The target was Drosophila acylphosphatase.

Target sequence: MASVFACEFEVFGKVQGVYFRRHAEIKAKTLGLRGWCMNTASGTVRGYIEGPRVEVNLMKEWLKTTGSPSSNVQKAVFSTDHEKRDYAFKNFQILPDMHKDSHHQHHHRNQHHHQQTSHREKTKRH

Starting minibinder sequence: MEKMIEKIYENLYEALEELEKAGIEVTEEEKEKLLSLLEIAAKGMSSEYIKNLKLFYEILHKAVKKNKEHGEKAEKAFFEALDLIEEYVKEMNQ

Backbone model:
């Protein structure tokens, strides 16, 4: 029975607003990998991949050297790969942006207290 | 739902038009695979859906490299169609 390998990643460069996460999702699903990715407030894409060793390494190479067609990857940073017994995720997902701002979040009321701002509509992933 | 389907196909056809403007030759078989994405997704044929997405990932990559303006327009239209397909399937399942 094959082991599950996993790592976290962060990709730097022109990687937001260029459909990076959508291409990463397609690539990960094509390789049979599970996990997630998201845009960060600092302009990077962070994520997590898990699956067979070879496919994890193929994905790491894609994240480091290629990215989406309109992107410009400057570097990618990976955690140490770790071996797992079971998958933590059932699929590969794009998560909401990390910097989903608190200005759209009313904390209420109370006093004194925050009010939820208008919700920022979830934009198309690119 | 009918208006959503119309928007899906409008975006899929726009993607094909922009691919042509970018100088990309898309075979009739490839066009059929693109235009069948909604049906495949609605039937829950996940493996076929992913296979067709992989094909268009490669086509879009070539298009943007060959002609940035039209390649990016094709890419935008393609992913707008995918977003709508995903929404359609979600609403179909409640």

All structures and binding outcomes were predicted from modelled interfaces, and none was measured.

## Design 1: L53R + D83S

In the starting binder, Leu53 of helix 3 lay against target Ile26, and Asp83 of helix 4 formed a salt bridge with target Arg22. L53R + D83S was notable because it greatly impaired predicted binding. No reliable complex emerged, so neither the added charge nor the removed carboxylate could be singled out. The start remained the running best.

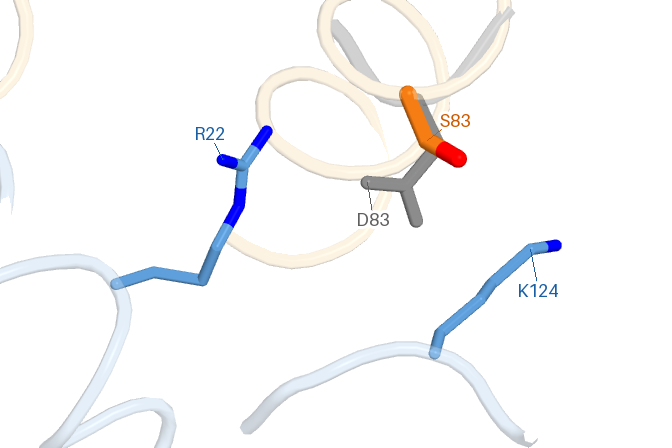
D83S laid onto the earlier pose, with the old side chain gray, the new one orange, and target Arg22 and Lys124 blue. In every panel, a dashed line is a polar contact in that particular model; the discussion ignores those that don't recur across predictions.

## Design 2: L53V

L53V alone shortened the binder leucine facing target Ile26. Next to the running best, this variant was predicted to bind worse, and it was dropped. Its placement was uncertain, but valine's β-branched side chain may have suited the helix poorly.

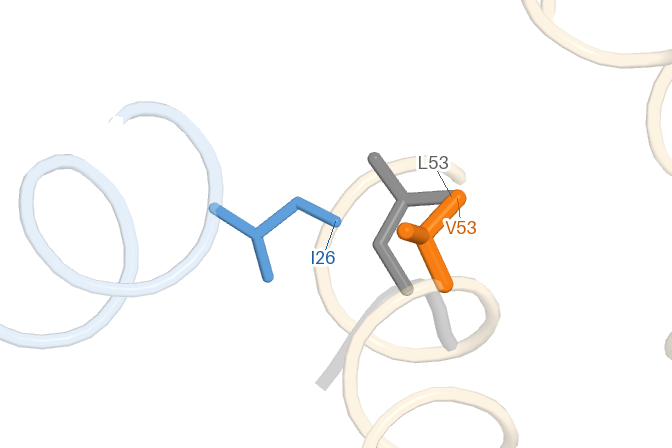
L53V beside target Ile26.

## Design 3: I8T + K54A

Binder Ile8, in helix 1, had no persistent target contact, whereas Lys54 rested on target Thr30. Placed in the running best, I8T + K54A shifted predicted binding favorably, and both substitutions were kept. Thr8 likewise lacked a steady partner, and Ala54 only grazed target Ile26 and Thr30. A compact, helix-favoring residue may have fitted more easily than lysine, although neither substitution was tested alone.

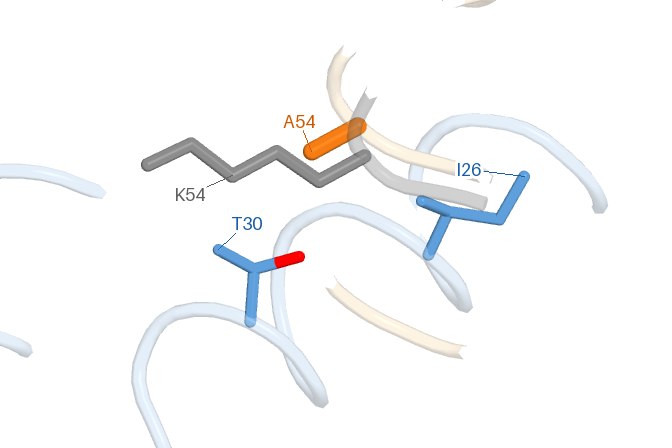
K54A with target Ile26 and Thr30.

## Design 4: L53S + F79R

L53S + F79R replaced the binder leucine on target Ile26 and the phenylalanine nestled among target Tyr19, Arg22, His23 and Ile26. The pair amounted to a large downgrade in predicted binding and was discarded. No dependable pose was found. Plausibly, it stripped away nonpolar surface while bringing positive charge close to target Arg22.

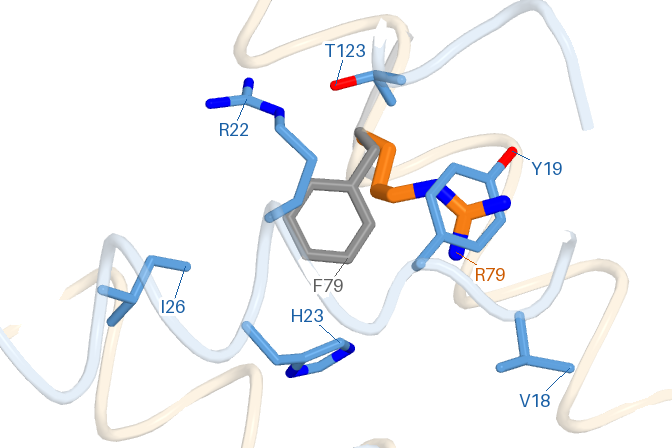
F79R laid onto the earlier pose, among target Val18, Tyr19, Arg22, His23 and Ile26.

## Design 5: D83Q

D83Q put a neutral amide in place of the binder aspartate paired with target Arg22. Assessed against the target, the variant showed a loss in computed affinity and was not kept. Gln83 scarcely reached Arg22, the binder shifted, and its His61 gained a hydrogen bond to the backbone of target Gly67. The salt bridge probably helped in this background, though the movement complicated that reading.

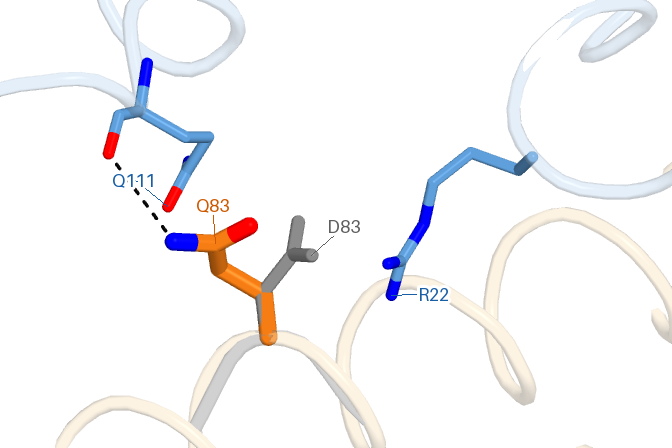
D83Q with target Arg22 and Gln111, the old binder laid onto the new pose.

## Design 6: I50Y

I50Y introduced an aromatic ring in helix 3, where binder Ile50 met target Lys29 and Thr30. The modelled grip tightened greatly, and this design became the running best. Tyr50 kept the same partners, while binder Tyr57 and Glu75 gained contact with target Pro69. The ring may have offered a broader surface to the aliphatic stretch of Lys29 and improved the binder's overall seating.

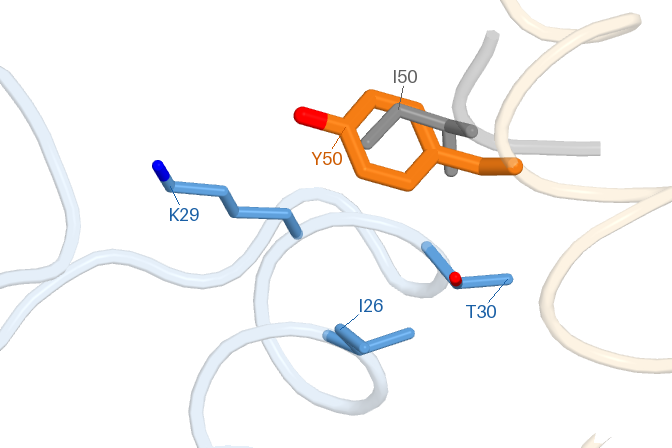
I50Y with target Ile26, Lys29 and Thr30.

## Design 7: L82R + E86S

Binder Leu82 lightly brushed target Arg22 and Ile26, and binder Glu86 formed a salt bridge with that arginine. L82R + E86S merited attention because it severely impaired predicted binding. The variant could not be placed reliably and was rejected. Adding a cation while removing an anion may have made helix 4 less hospitable to Arg22.

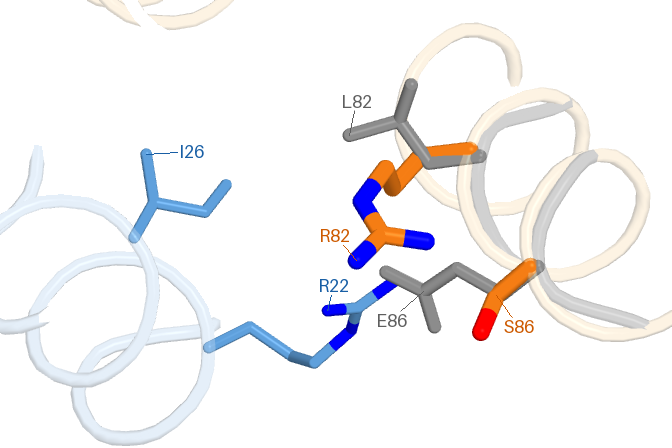
L82R + E86S laid onto the earlier pose, with target Arg22 and Ile26.

## Design 8: L53A + Y57S

L53A + Y57S shrank neighboring side chains on helix 3. Binder Leu53 had touched target Ile26, while Tyr57 lay against target His23, Trp62 and Pro69 and hydrogen-bonded to Trp62 and the Gly67 backbone. Compared with the running best, the variant was predicted to bind far better, and both substitutions were carried forward.

Ala53 still met Ile26, and Ser57 hydrogen-bonded to His23. Binder Tyr50 gained a hydrogen bond to target Lys29 and a backbone hydrogen bond with target Thr30, against which binder Ala54 now settled. Binder Glu75 lost its contacts with target Pro69 and Ser70. Reduced bulk may have let helix 3 sit more snugly on the target helix, but the credit belonged to the pair.

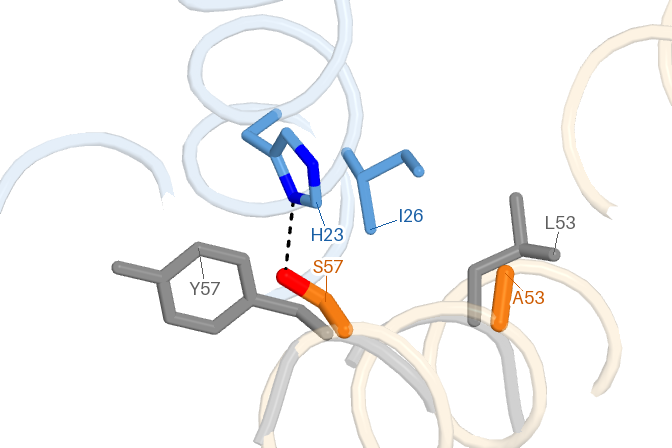
L53A + Y57S with target His23 and Ile26, the old binder laid onto the new pose.

## Design 9: K51R

K51R exchanged a binder lysine that only skimmed target Thr30. Introduced into the running best, it left predicted binding about where it was and was not adopted. Arg51 made equally slight contact, as might be expected of a charge-preserving change at the rim.

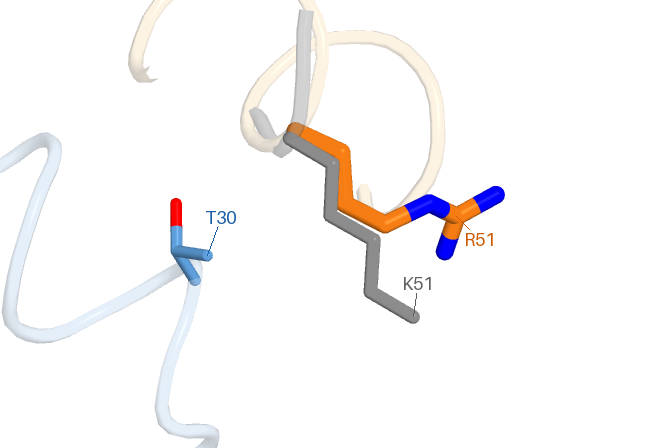
K51R beside target Thr30.

## Design 10: E87D

E87D shortened a helix 4 glutamate of the binder that had no lasting target contact. It counted as an essentially neutral substitution for predicted binding and was set aside. Although the pose moved, Asp87 found no steady partner either.

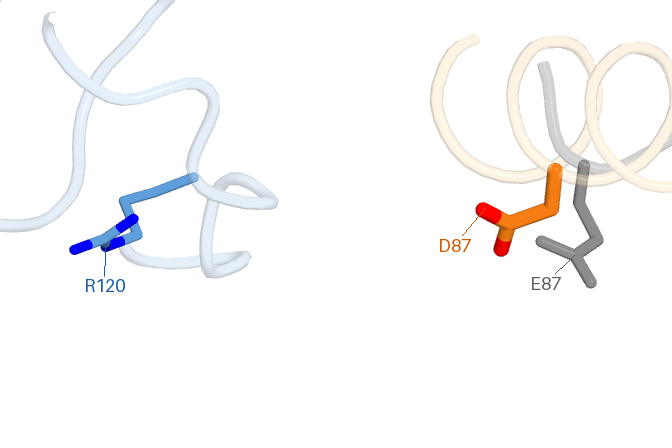
E87D with target Arg120.

## Design 11: E87F

E87F replaced the same unengaged glutamate with an aromatic residue. Evaluation against the target gave no appreciable change in computed affinity, and the running best stood. Phe87 also formed no persistent contact, suggesting that this position lay outside the working interface.

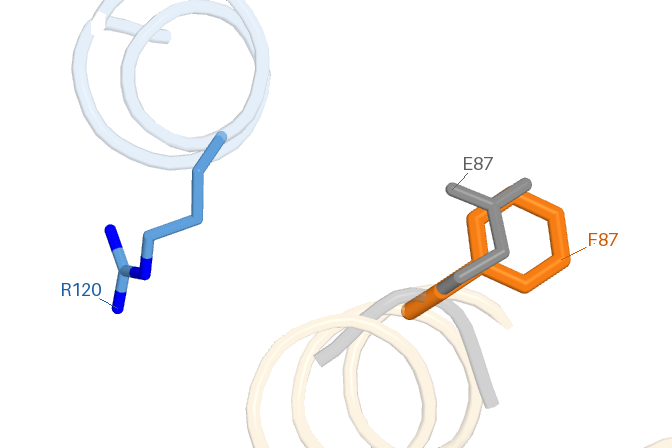
E87F with target Arg120.

## Design 12: A53Q + S57M

A53Q + S57M enlarged the binder alanine on target Ile26 and the serine bonded to target His23. The predicted grip neither tightened nor loosened appreciably, and the pair was not retained. Gln53 stayed on Ile26, while Met57 traded the hydrogen bond for packing against target His23, Ile26 and Trp62. Small size was therefore not essential here, perhaps because flexible, unbranched chains could adapt to the surface.

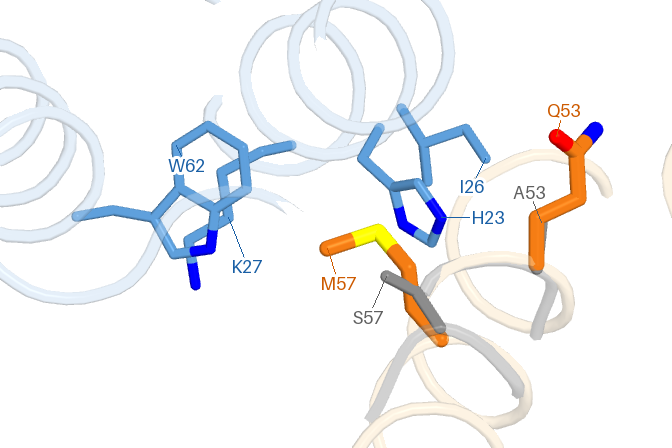
A53Q + S57M with target His23, Ile26, Lys27 and Trp62.

## Design 13: A54M + F79T

Binder Ala54 rested on target Thr30, and Phe79 on target Tyr19, Arg22, His23 and Ile26. A54M + F79T was of interest because it hardly moved predicted binding, leaving the running best in place. Thr79 retained only Tyr19, but Met54 spread across target Ile26, Lys27 and Thr30. Binder Leu60 and Glu75 reached target Pro69, and Glu75 replaced binder Glu72 in hydrogen bonding to target Ser70. These gains may have offset the missing ring.

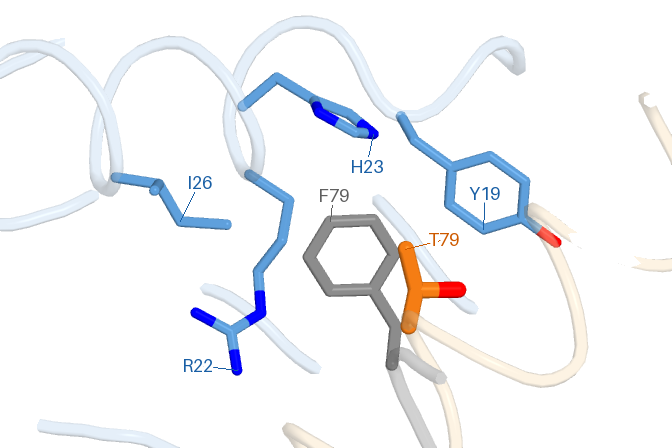
F79T with target Tyr19, Arg22, His23 and Ile26.

## Design 14: F79L + E87Q

F79L + E87Q altered the same well-packed binder phenylalanine and the unengaged Glu87. Beside the running best, the variant was predicted to bind about equally well, and it was not taken forward. Leu79 kept target Tyr19, Arg22 and His23 but lost Ile26, and Gln87 had no steady partner. Binder Tyr50 gained packing against target Thr30, as did binder Leu60 and Glu75 against target Pro69, while binder Glu72 released target Ser70. Leucine apparently supplied much of the ring's nonpolar contact.

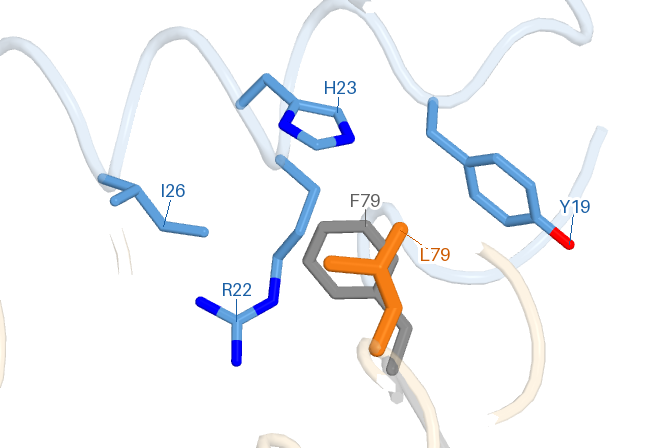
F79L with target Tyr19, Arg22, His23 and Ile26.

## Design 15: F79M + E86Q

F79M + E86Q again replaced that phenylalanine and neutralized the binder glutamate paired with target Arg22. In the running best, the pair left modelled binding much as it was and was passed over. Met79 contacted target Tyr19, Arg22 and His23, whereas Gln86 disengaged. Binder Leu60 and Glu75 met target Pro69, and the bond to target Ser70 passed from binder Glu72 to Glu75. The Glu86 salt bridge thus seemed dispensable in this setting.

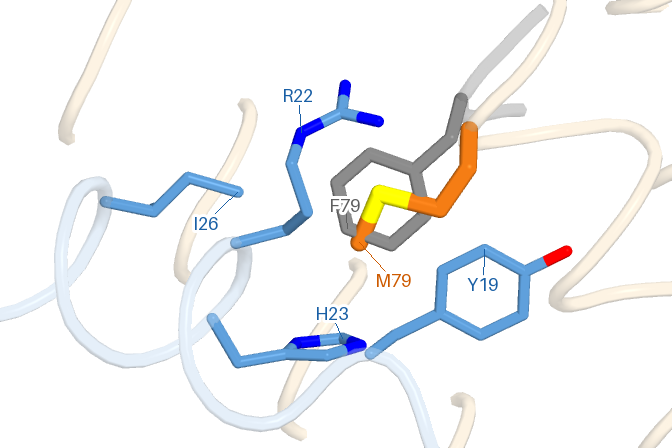
F79M with target Tyr19, Arg22, His23 and Ile26.

## Design 16: H61R + D83Y

Binder His61 lay against target Thr66, Ser68 and Pro69 and hydrogen-bonded to the Gly67 backbone, while binder Asp83 paired with target Arg22. H61R + D83Y proved roughly neutral for predicted binding and was not kept. Arg61 preserved the Gly67 bond and the Pro69 contact, but Tyr83 merely brushed Arg22. The contacts did not explain why losing this salt bridge was tolerated here but not with D83Q.

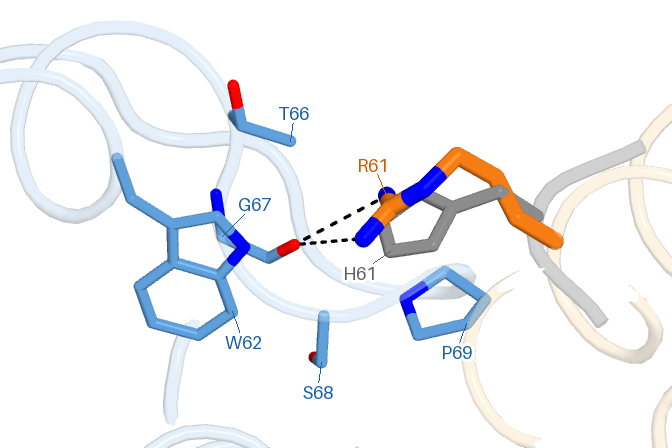
H61R with target Trp62, Thr66, Gly67, Ser68 and Pro69.

## Design 17: S57E + D83T

S57E + D83T changed the binder serine bonded to target His23 and the aspartate paired with target Arg22. Against the target, the variant registered a loss in predicted affinity and was rejected. Glu57 lay against target His23 and Trp62, hydrogen-bonding to the latter, and Thr83 held Arg22 by a hydrogen bond instead of a salt bridge. Binder His61 lost target Thr66. Partial burial of the new carboxylate, weaker attraction to Arg22, or both may have been responsible.

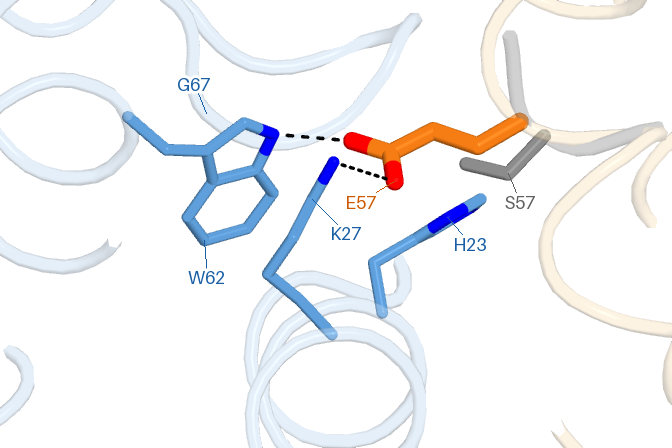
S57E with target His23, Lys27, Trp62 and Gly67.

## The final design and the target's preferences

Design 8 was the best overall. It carried I8T + I50Y + L53A + K54A + Y57S and was predicted to bind far better than the start, with a confidently modelled interface.

Final sequence: MEKMIEKTYENLYEALEELEKAGIEVTEEEKEKLLSLLEIAAKGMSSEYYKNAALFSEILHKAVKKNKEHGEKAEKAFFEALDLIEEYVKEMNQ

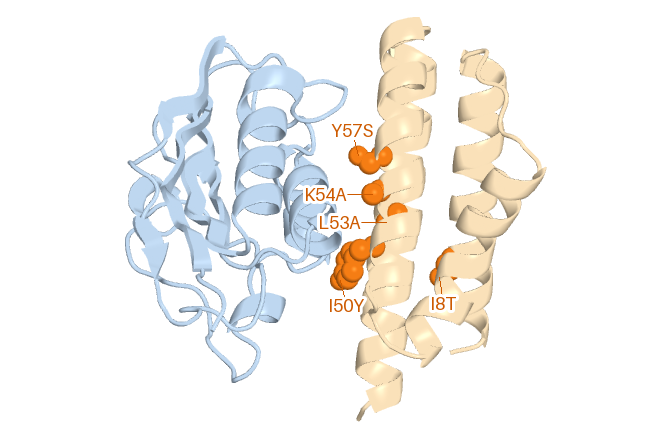
The final complex, with the target pale blue, the binder pale orange and side chains differing from the start as orange spheres.

The predictions favored a close fit between binder helix 3 and the target helix bearing His23, Ile26, Lys29 and Thr30. Tyrosine at binder position 50 was the only gain isolated to a single substitution. Alanine at 53 and 54 and serine at 57 accompanied the other gains, although glutamine at 53 and methionine at 54 or 57 were tolerated in combinations. Binder His61, Val64 and Glu72 engaged the target loop from Gly67 to Ser70, and binder Glu75 met target Tyr19 and His23. Of these, only His61 was varied.

On binder helix 4, the predictions favored keeping an uncharged side chain at 79 against target Tyr19 and acidic character at 83 and 86 near target Arg22, though either salt bridge could be lost in some pairings. They disfavored valine at 53 and glutamine at 83. On the weaker evidence of paired substitutions, they also argued against glutamate at 57 and, most strongly, arginine at 53, 79 or 82, facing the target surface around Arg22 and Ile26.